# Mutating a helical minibinder against a GAF domain protein

The target was a GAF domain-containing protein from Chitinibacteraceae, and the sequence used may represent just one of its domains. The site was a mostly helical surface where hydrophobic side chains lay among charged and polar ones.

Target sequence: MLSPELPANEIDRIATLQRLQLLDTPPDPVFNELIEYAASALEVPHALISIVDETRQWFKASSLPGMDQTGRDISFCAHAILNPTELMEVEDALLDARFWDNPLVIGEPHIRFYAGAPIVLSNGHAIGTVCVIDTKPHALTEEQAMILRALAQIAAGEIERQYPPEPLAH

Starting binder, 70 residues: RRIKEIIESFLERMLERLENGHFLSEEEEEAFELVLKILSGLDGNSEIMEKFREALREFREERRRARRRQ

Predicted starting complex, target first:
Amino acid sequence: MLSPELPANEIDRIATLQRLQLLDTPPDPVFNELIEYAASALEVPHALISIVDETRQWFKASSLPGMDQTGRDISFCAHAILNPTELMEVEDALLDARFWDNPLVIGEPHIRFYAGAPIVLSNGHAIGTVCVIDTKPHALTEEQAMILRALAQIAAGEIERQYPPEPLAH
Amino acid sequence: RRIKEIIESFLERMLERLENGHFLSEEEEEAFELVLKILSGLDGNSEIMEKFREALREFREERRRARRRQ
């Protein structure tokens, strides 16, 4: 298992995330609707909105039962936010040097396929992903990949609308 | 459907940005075309979609004129 690196701007990224006061908030129908659509449109069983905190990933929305968060060191999304302008796709986690022995792959939920589009706020920081997973290998079509990226932009807008960050000055 | 309303609200906010003269990146422009396609498949409000298509067309024309002036 390869632990994810930290983004170059991690201190500022975490400060941005904390100012939103998004972490540990109750479930919200808006984000649940977004992931439900993501799973349906991409034809996979599970979708999540994962927020990458300092030491954990926390799920603002999740179709996986009984899982609210994990450690950051095992997060696929923590790798995805390192390249904020790109979608990260893992067609088969068992064939990927980063993930083949990852606890989420060899144990529940037995991830094989992952795709995650970074949620990039208006200040340029990636705070997490809109992502999809399957227990079987998979590949997105070009259109499905673009849909996931569009949903991540919608999610970023909704986060900033509902959780506007506190001003840095005054 | 609720997802339709969420996407329509997002488009309305983006339309305001375009009407206020904000610049769109190529990534934002591409995503907005996808959002229009998604909303069309959900039988979204045609008036909102047409206003947005027109605003995007005008933005592209202005960018094209600016590039020719170089």

The binder's first helix lay along target Val30, Glu33, Leu34, Tyr37, Gln153, Ile154, Glu158 and Arg161. Its second helix shared part of that surface and also reached target Met146, Ile147 and Arg149.

All structures and binding effects here were computed, so however plausible, they remain predictions without measurement behind them. Every mutation was in the binder, and each design was built from and compared with the current lead, initially the starting binder.

## Design 1

Phe10Trp/Leu42Arg made the modelled interaction much weaker, leaving no reliable bound arrangement. Binder Phe10 had packed against target Gln153 and Ile154, while binder Leu42 had grazed target Tyr37. The larger ring or the new charge beside an aromatic surface could have been responsible.

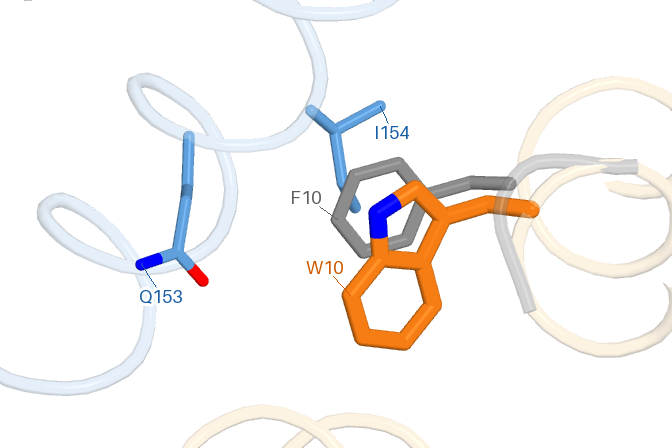
Phe10Trp near target Gln153 and Ile154, with the old side chain gray, the new one orange and target residues blue. Dashes in these pictures mark polar contacts in a single prediction; some don't hold up in repeat predictions, and the text doesn't count them.

## Design 2

Predicted affinity decreased with Glu27Lys/Glu30Gln. Binder Glu30 had formed a salt bridge with target Arg149, whereas neutral Gln30 found no lasting partner. Binder Lys27 still brushed target Thr85 but no longer Gln153. Removing two acids near an arginine probably made the local charges less complementary.

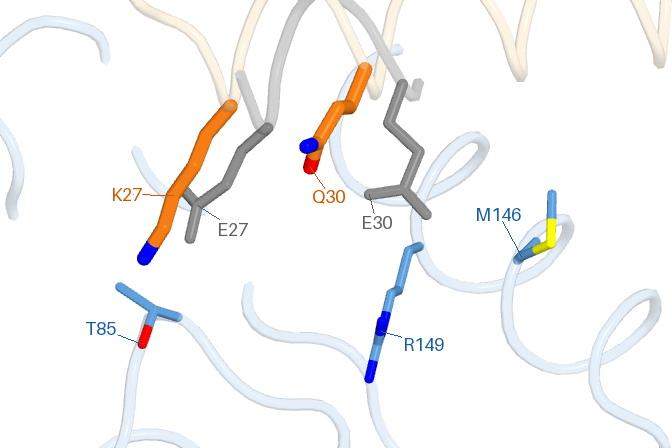
Glu27Lys/Glu30Gln with target Thr85, Met146 and Arg149.

## Design 3

With Phe10Asp/Ile38Tyr, the modelled interface deteriorated severely, and the binder could not be placed with confidence. Aspartate put a charge where a ring had covered target Ile154. Tyrosine added bulk where binder Ile38 had fitted against target Tyr37 and Ile147. Either could have disrupted hydrophobic packing.

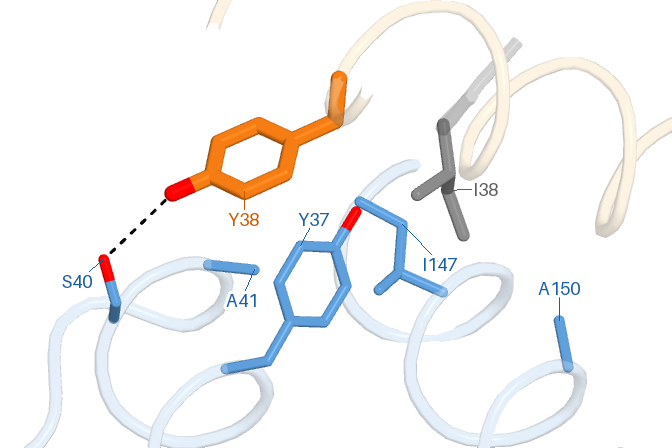
Ile38Tyr with target Tyr37, Ile147 and Ala150.

## Design 4

Ile7Ala/Glu28Ser sharply decreased predicted affinity, and no dependable complex emerged. Binder Ile7 had rested on target Ile154, while binder Glu28 had only skimmed target Gln153. Shortening the isoleucine seemed the likelier cause, since alanine would cover much less of that nonpolar surface.

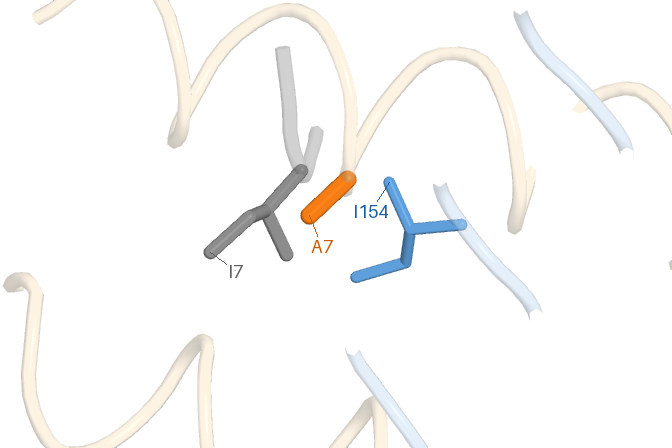
Ile7Ala beside target Ile154.

## Design 5

The modelled interaction got weaker with Arg2Asn/Glu30Phe. Binder Asn2 scarcely reached target Glu33, against which the longer arginine had packed. Binder Phe30 leaned on target Met146 but could not pair with Arg149. The salt bridge to target Glu158 also passed from binder Arg13 to Arg1, so the effects spread beyond the mutated positions.

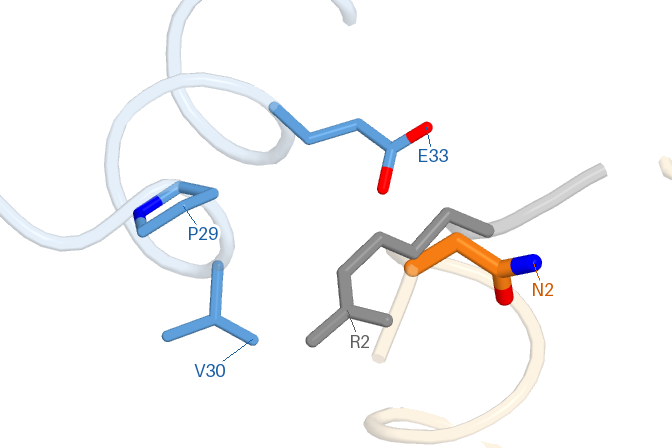
Arg2Asn near target Pro29, Val30 and Glu33.

## Design 6

Leu15Glu/Leu34Thr greatly increased predicted affinity, and this design became the current lead. Binder Leu34 had packed only on target Met146, but Thr34 also met Ile147 and Ala150. Binder Ala31 now contacted target Ala150, and binder Glu27 made a backbone hydrogen bond with target Gln153.

The shorter threonine may have let the second helix settle closer. Position 15 had no consistent target contact before or after, although an indirect contribution could not be excluded.

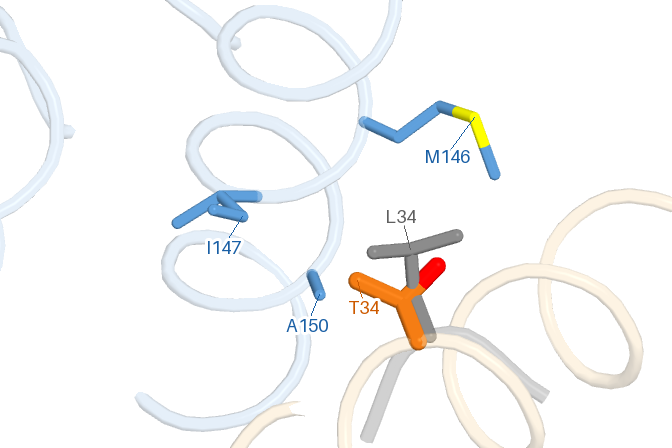
Leu34Thr with target Met146, Ile147 and Ala150.

## Design 7

Ile6Asn/Arg13Ala weakened the modelled interaction drastically, and the binder's placement became uncertain. Binder Ile6 had packed on target Val30 and Glu33, and binder Arg13 had formed a salt bridge with target Glu158. Polar asparagine and short alanine plausibly loosened the first helix at both places.

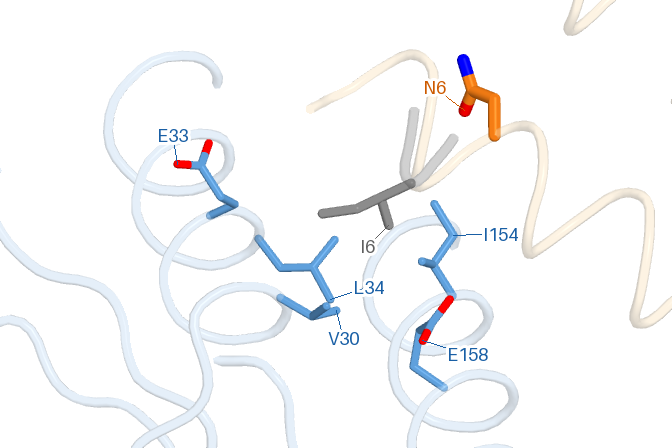
Ile6Asn, with the variant overlaid on the earlier design's pose, near target Val30, Glu33 and Ile154.

## Design 8

Glu30Asn/Val35Glu caused a large decrease in predicted affinity. Binder Asn30 lost the salt bridge to target Arg149 and hardly reached Met146. Binder Glu35 touched target Ala150, Gln153 and Ile154, but brought a charge onto nonpolar surface that valine had probably suited better. The binder shifted, pulling its Ile3 off target Leu34 and Tyr37.

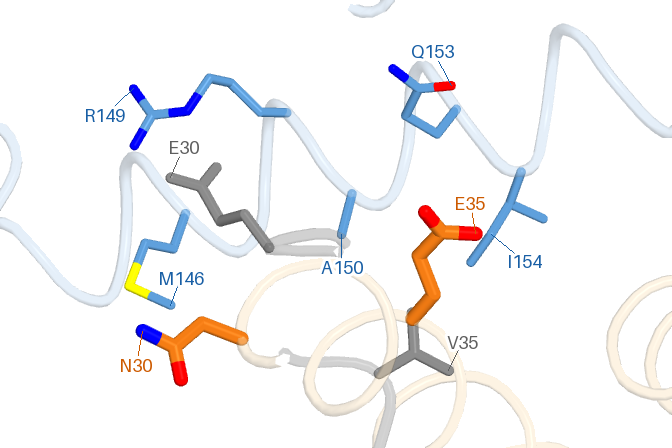
Glu30Asn/Val35Glu with target Met146, Arg149, Ala150 and Ile154.

## Design 9

The modelled interface deteriorated badly with Arg13Trp/Leu42Arg, and no trustworthy pose remained. Tryptophan could not reproduce binder Arg13's salt bridge with target Glu158, though it removed a positive charge near target Arg161. Binder Leu42 had no regular contact in the current lead, but arginine there had also accompanied a lost pose in design 1, so either mutation was suspect.

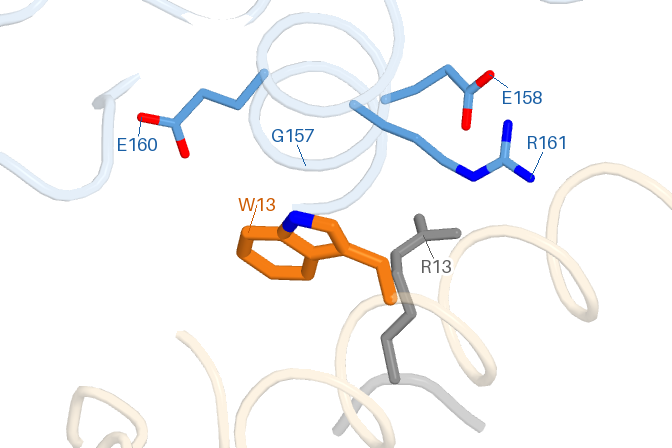
Arg13Trp near target Glu158 and Arg161.

## Design 10

Glu27Arg/Glu28Gln decreased predicted affinity. Binder Arg27 kept the backbone hydrogen bond with target Gln153 but brought positive charge close to target Arg149. Position 28 touched target Gln153 only lightly either way. Charge repulsion was therefore a reasonable explanation, consistent with the lysine in design 2.

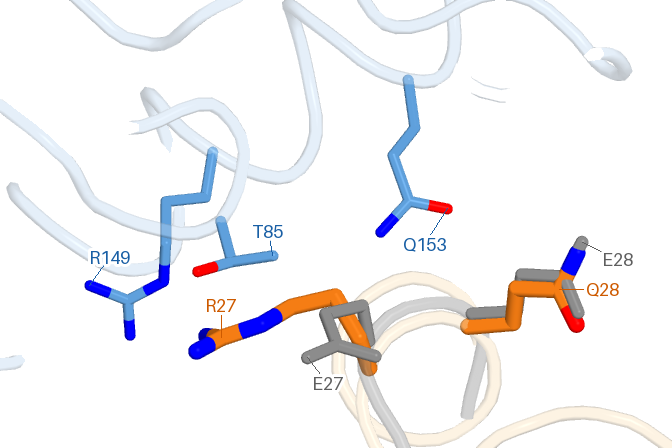
Glu27Arg/Glu28Gln with target Thr85, Arg149 and Gln153.

## Design 11

Arg1Tyr/Glu28Tyr left predicted affinity essentially unchanged, and the current lead was retained. Both binder positions had made only glancing contacts. Tyr1 now packed on target Val30 and Tyr28 on target Gln153, while binder Glu30 came off target Met146. Extra aromatic contact at the margins apparently brought no net benefit.

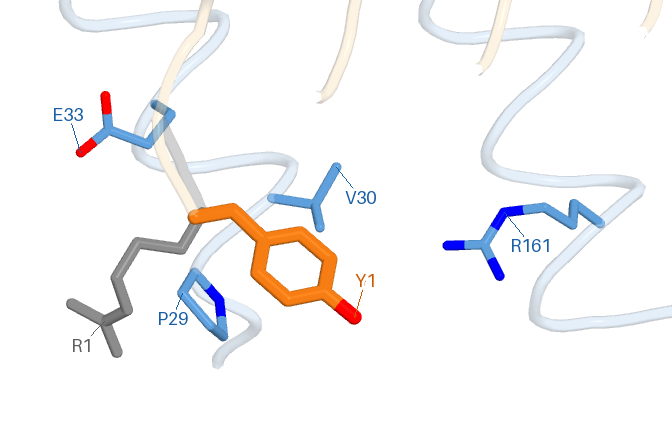
Arg1Tyr near target Pro29, Val30 and Glu33.

## Design 12

The modelled interaction stayed about as strong with Arg1Ala/Glu28Lys, which was not carried forward. Binder Ala1 grazed target Glu33, and binder Lys28 packed against target Gln153. Binder Glu30 lost its salt bridge with target Arg149, while binder Phe10 reached target Gly157 and binder Val35 reached target Ala150. The added packing may have offset the loss.

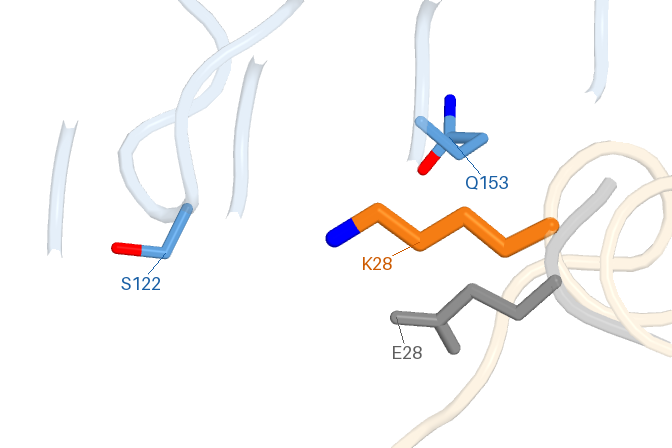
Glu28Lys with target Ser122 and Gln153.

## Design 13

Ile3Thr/Glu30Ser made the modelled interface deteriorate markedly. Binder Thr3 kept contact with target Tyr37 and gained a backbone hydrogen bond with Glu33, but lost the isoleucine's packing on target Leu34. Binder Ser30 held neither target Met146 nor Arg149. The hydrogen bond seemed a poor exchange for what the longer side chains had provided.

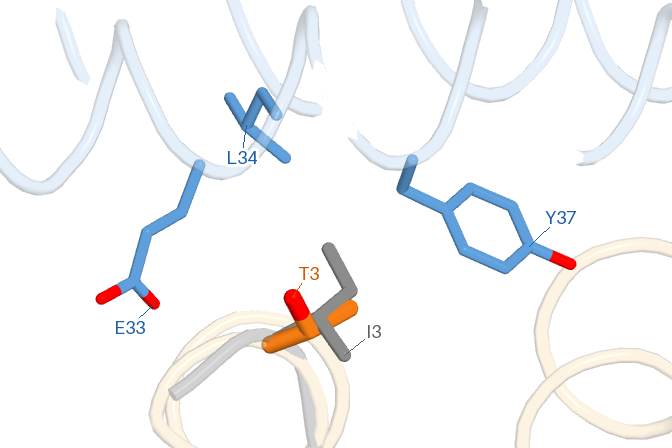
Ile3Thr with target Glu33, Leu34 and Tyr37.

## Design 14

Predicted affinity decreased steeply with Arg1Gln/Glu30Tyr. Binder Tyr30 preserved packing on target Met146 but gave up the salt bridge to Arg149, and binder Ile3 slipped off target Leu34. Binder Gln1 remained marginal. Since position 1 had tolerated other replacements, losing the glutamate was the more probable cause.

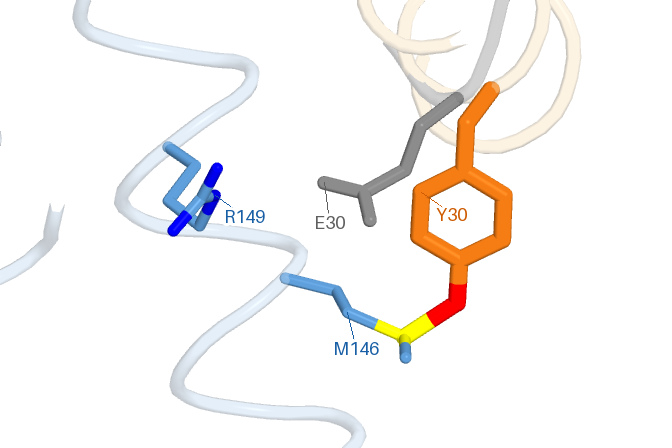
Glu30Tyr beside target Met146 and Arg149.

## Design 15

Glu27Arg/Ile38Tyr made the modelled interaction far weaker. Binder Tyr38 still met target Tyr37 but no longer Ile147, and binder position 27 lost its hydrogen bond with target Gln153. The binder moved, separating its Ile3 from target Leu34 and its Phe10 from target Gln153. Together with design 3, this suggested that tyrosine fitted poorly in the isoleucine's space.

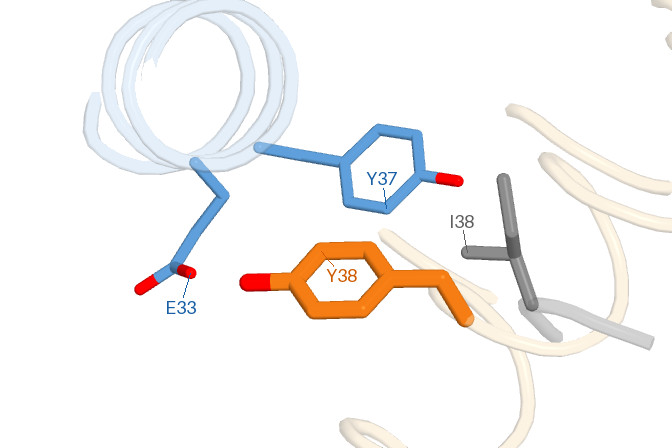
Ile38Tyr, with the old binder overlaid on the new pose, near target Glu33 and Tyr37.

## Design 16

The modelled interface improved with Arg2Lys/Arg65Ala, making this design the current lead. Binder Lys2 packed on target Glu33, which arginine had only brushed in the preceding lead, and binder Arg1 formed salt bridges with target Glu33 and Glu36. Binder position 65, in the third helix, made no persistent target contact with either side chain.

Better charge pairing at the binder's N-terminus may have explained the gain, though neither mutation was tested alone. It came even though binder Glu30 lost its salt bridge with target Arg149 and binder Glu27 its hydrogen bond with target Gln153.

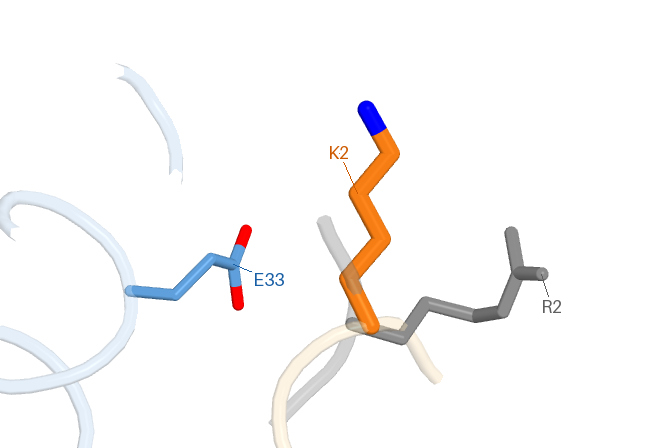
Arg2Lys beside target Glu33.

## Design 17

Phe10Trp/Val35Thr made little difference to predicted affinity and was not adopted. Binder Trp10 packed on target Gln153 and Ile154 as phenylalanine had, while the more polar Thr35 sat only loosely against target Ala150 and Ile154. Binder Glu30 regained its salt bridge as binder Arg1 lost its own. Tryptophan could thus be accommodated, which cast more suspicion on Leu42Arg in design 1.

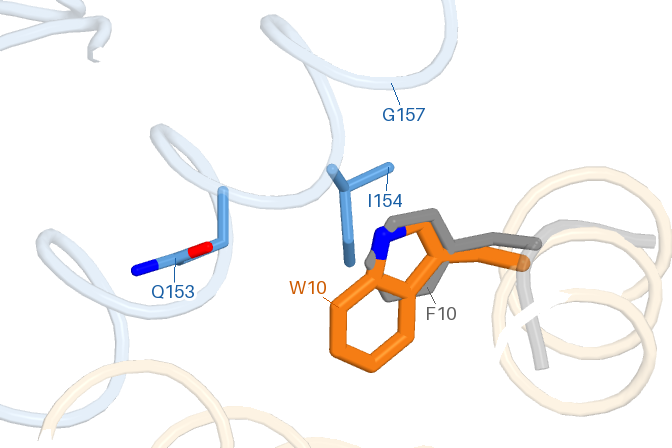
Phe10Trp with target Gln153, Ile154 and Gly157.

## Design 18

With Ile6Tyr/Ala31Phe, the modelled interaction got substantially weaker. Binder Tyr6 left target Val30 and Glu33 for Ile154 and Arg161, while staying on Glu158. Binder Phe31 touched target Ala150 as well as Gln153. The pose shifted and binder Arg1 lost its salt bridges, suggesting that one or both rings were too large for the original fit.

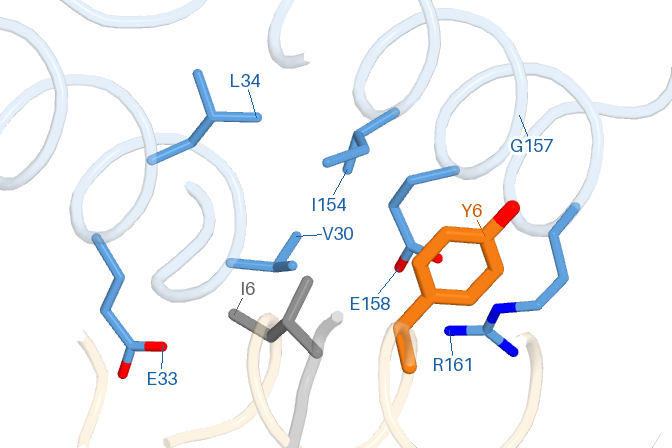
Ile6Tyr among target Val30, Glu33, Ile154, Glu158 and Arg161.

## Design 19

Phe10Trp/Glu62Ala decreased predicted affinity. Binder Trp10 stayed on target Ile154 but lost Gln153, while binder Ala31 gained target Ala150. Binder position 62 had no stable target contact before or after. These small changes did not clearly explain the result, particularly as tryptophan had been tolerated in design 17.

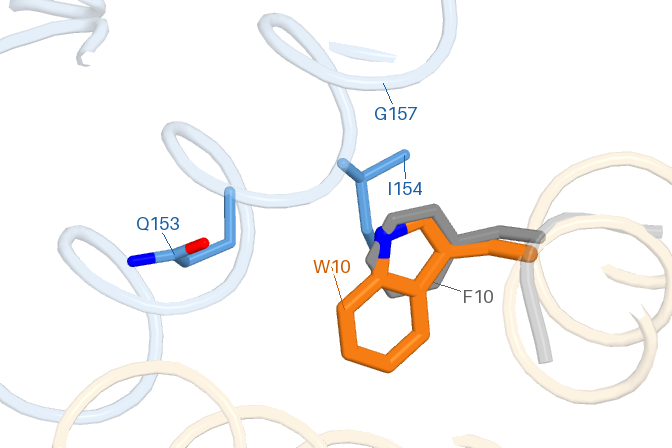
Phe10Trp near target Gln153, Ile154 and Gly157.

## The final binder and what the target favored

Design 16 was the best overall, carrying Arg2Lys/Leu15Glu/Leu34Thr/Arg65Ala. Its interface was confidently modelled, and its predicted affinity was far higher than the starting binder's.

Final binder: RKIKEIIESFLERMEERLENGHFLSEEEEEAFETVLKILSGLDGNSEIMEKFREALREFREERRAARRRQ

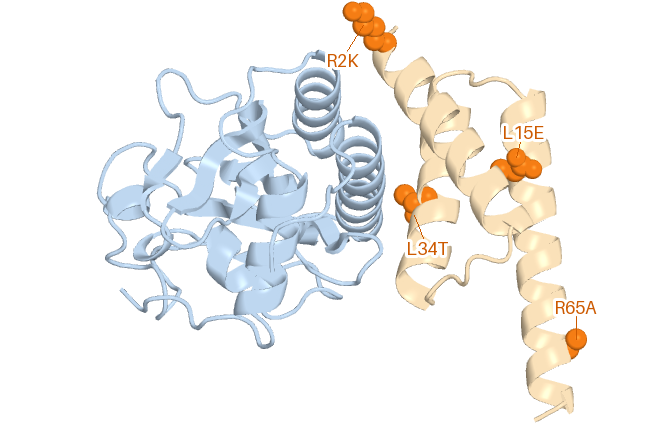
The whole final complex, with the target pale blue, the binder pale orange and side chains that differ from the start as orange spheres.

The predictions favored closely fitting hydrophobic side chains at the center. On the first helix, these were binder Ile3 against target Leu34 and Tyr37, binder Ile6 against target Val30, and binder Ile7 and Phe10 over target Ile154. On the second, compact side chains suited the surface around target Ala150, with alanine at binder position 31, threonine at 34 and valine at 35. Binder Ile38 covered target Tyr37 and Ile147.

At the edges, the predictions favored binder Arg1 and Lys2 near target Glu33 and Glu36, and binder Arg13 opposite target Glu158. They also favored keeping binder Glu27 and Glu30 near target Arg149. Every design replacing either glutamate had lower predicted affinity, although the salt bridge itself was dispensable. Binder position 28 was more permissive.

Because mutations came in pairs, individual effects remained inferences. On that basis, the predictions argued against small or polar replacements at binder positions 3, 6 and 7, acids at 10 and 35, large rings at 6, 31 and 38, and positive charge at 27 and 42.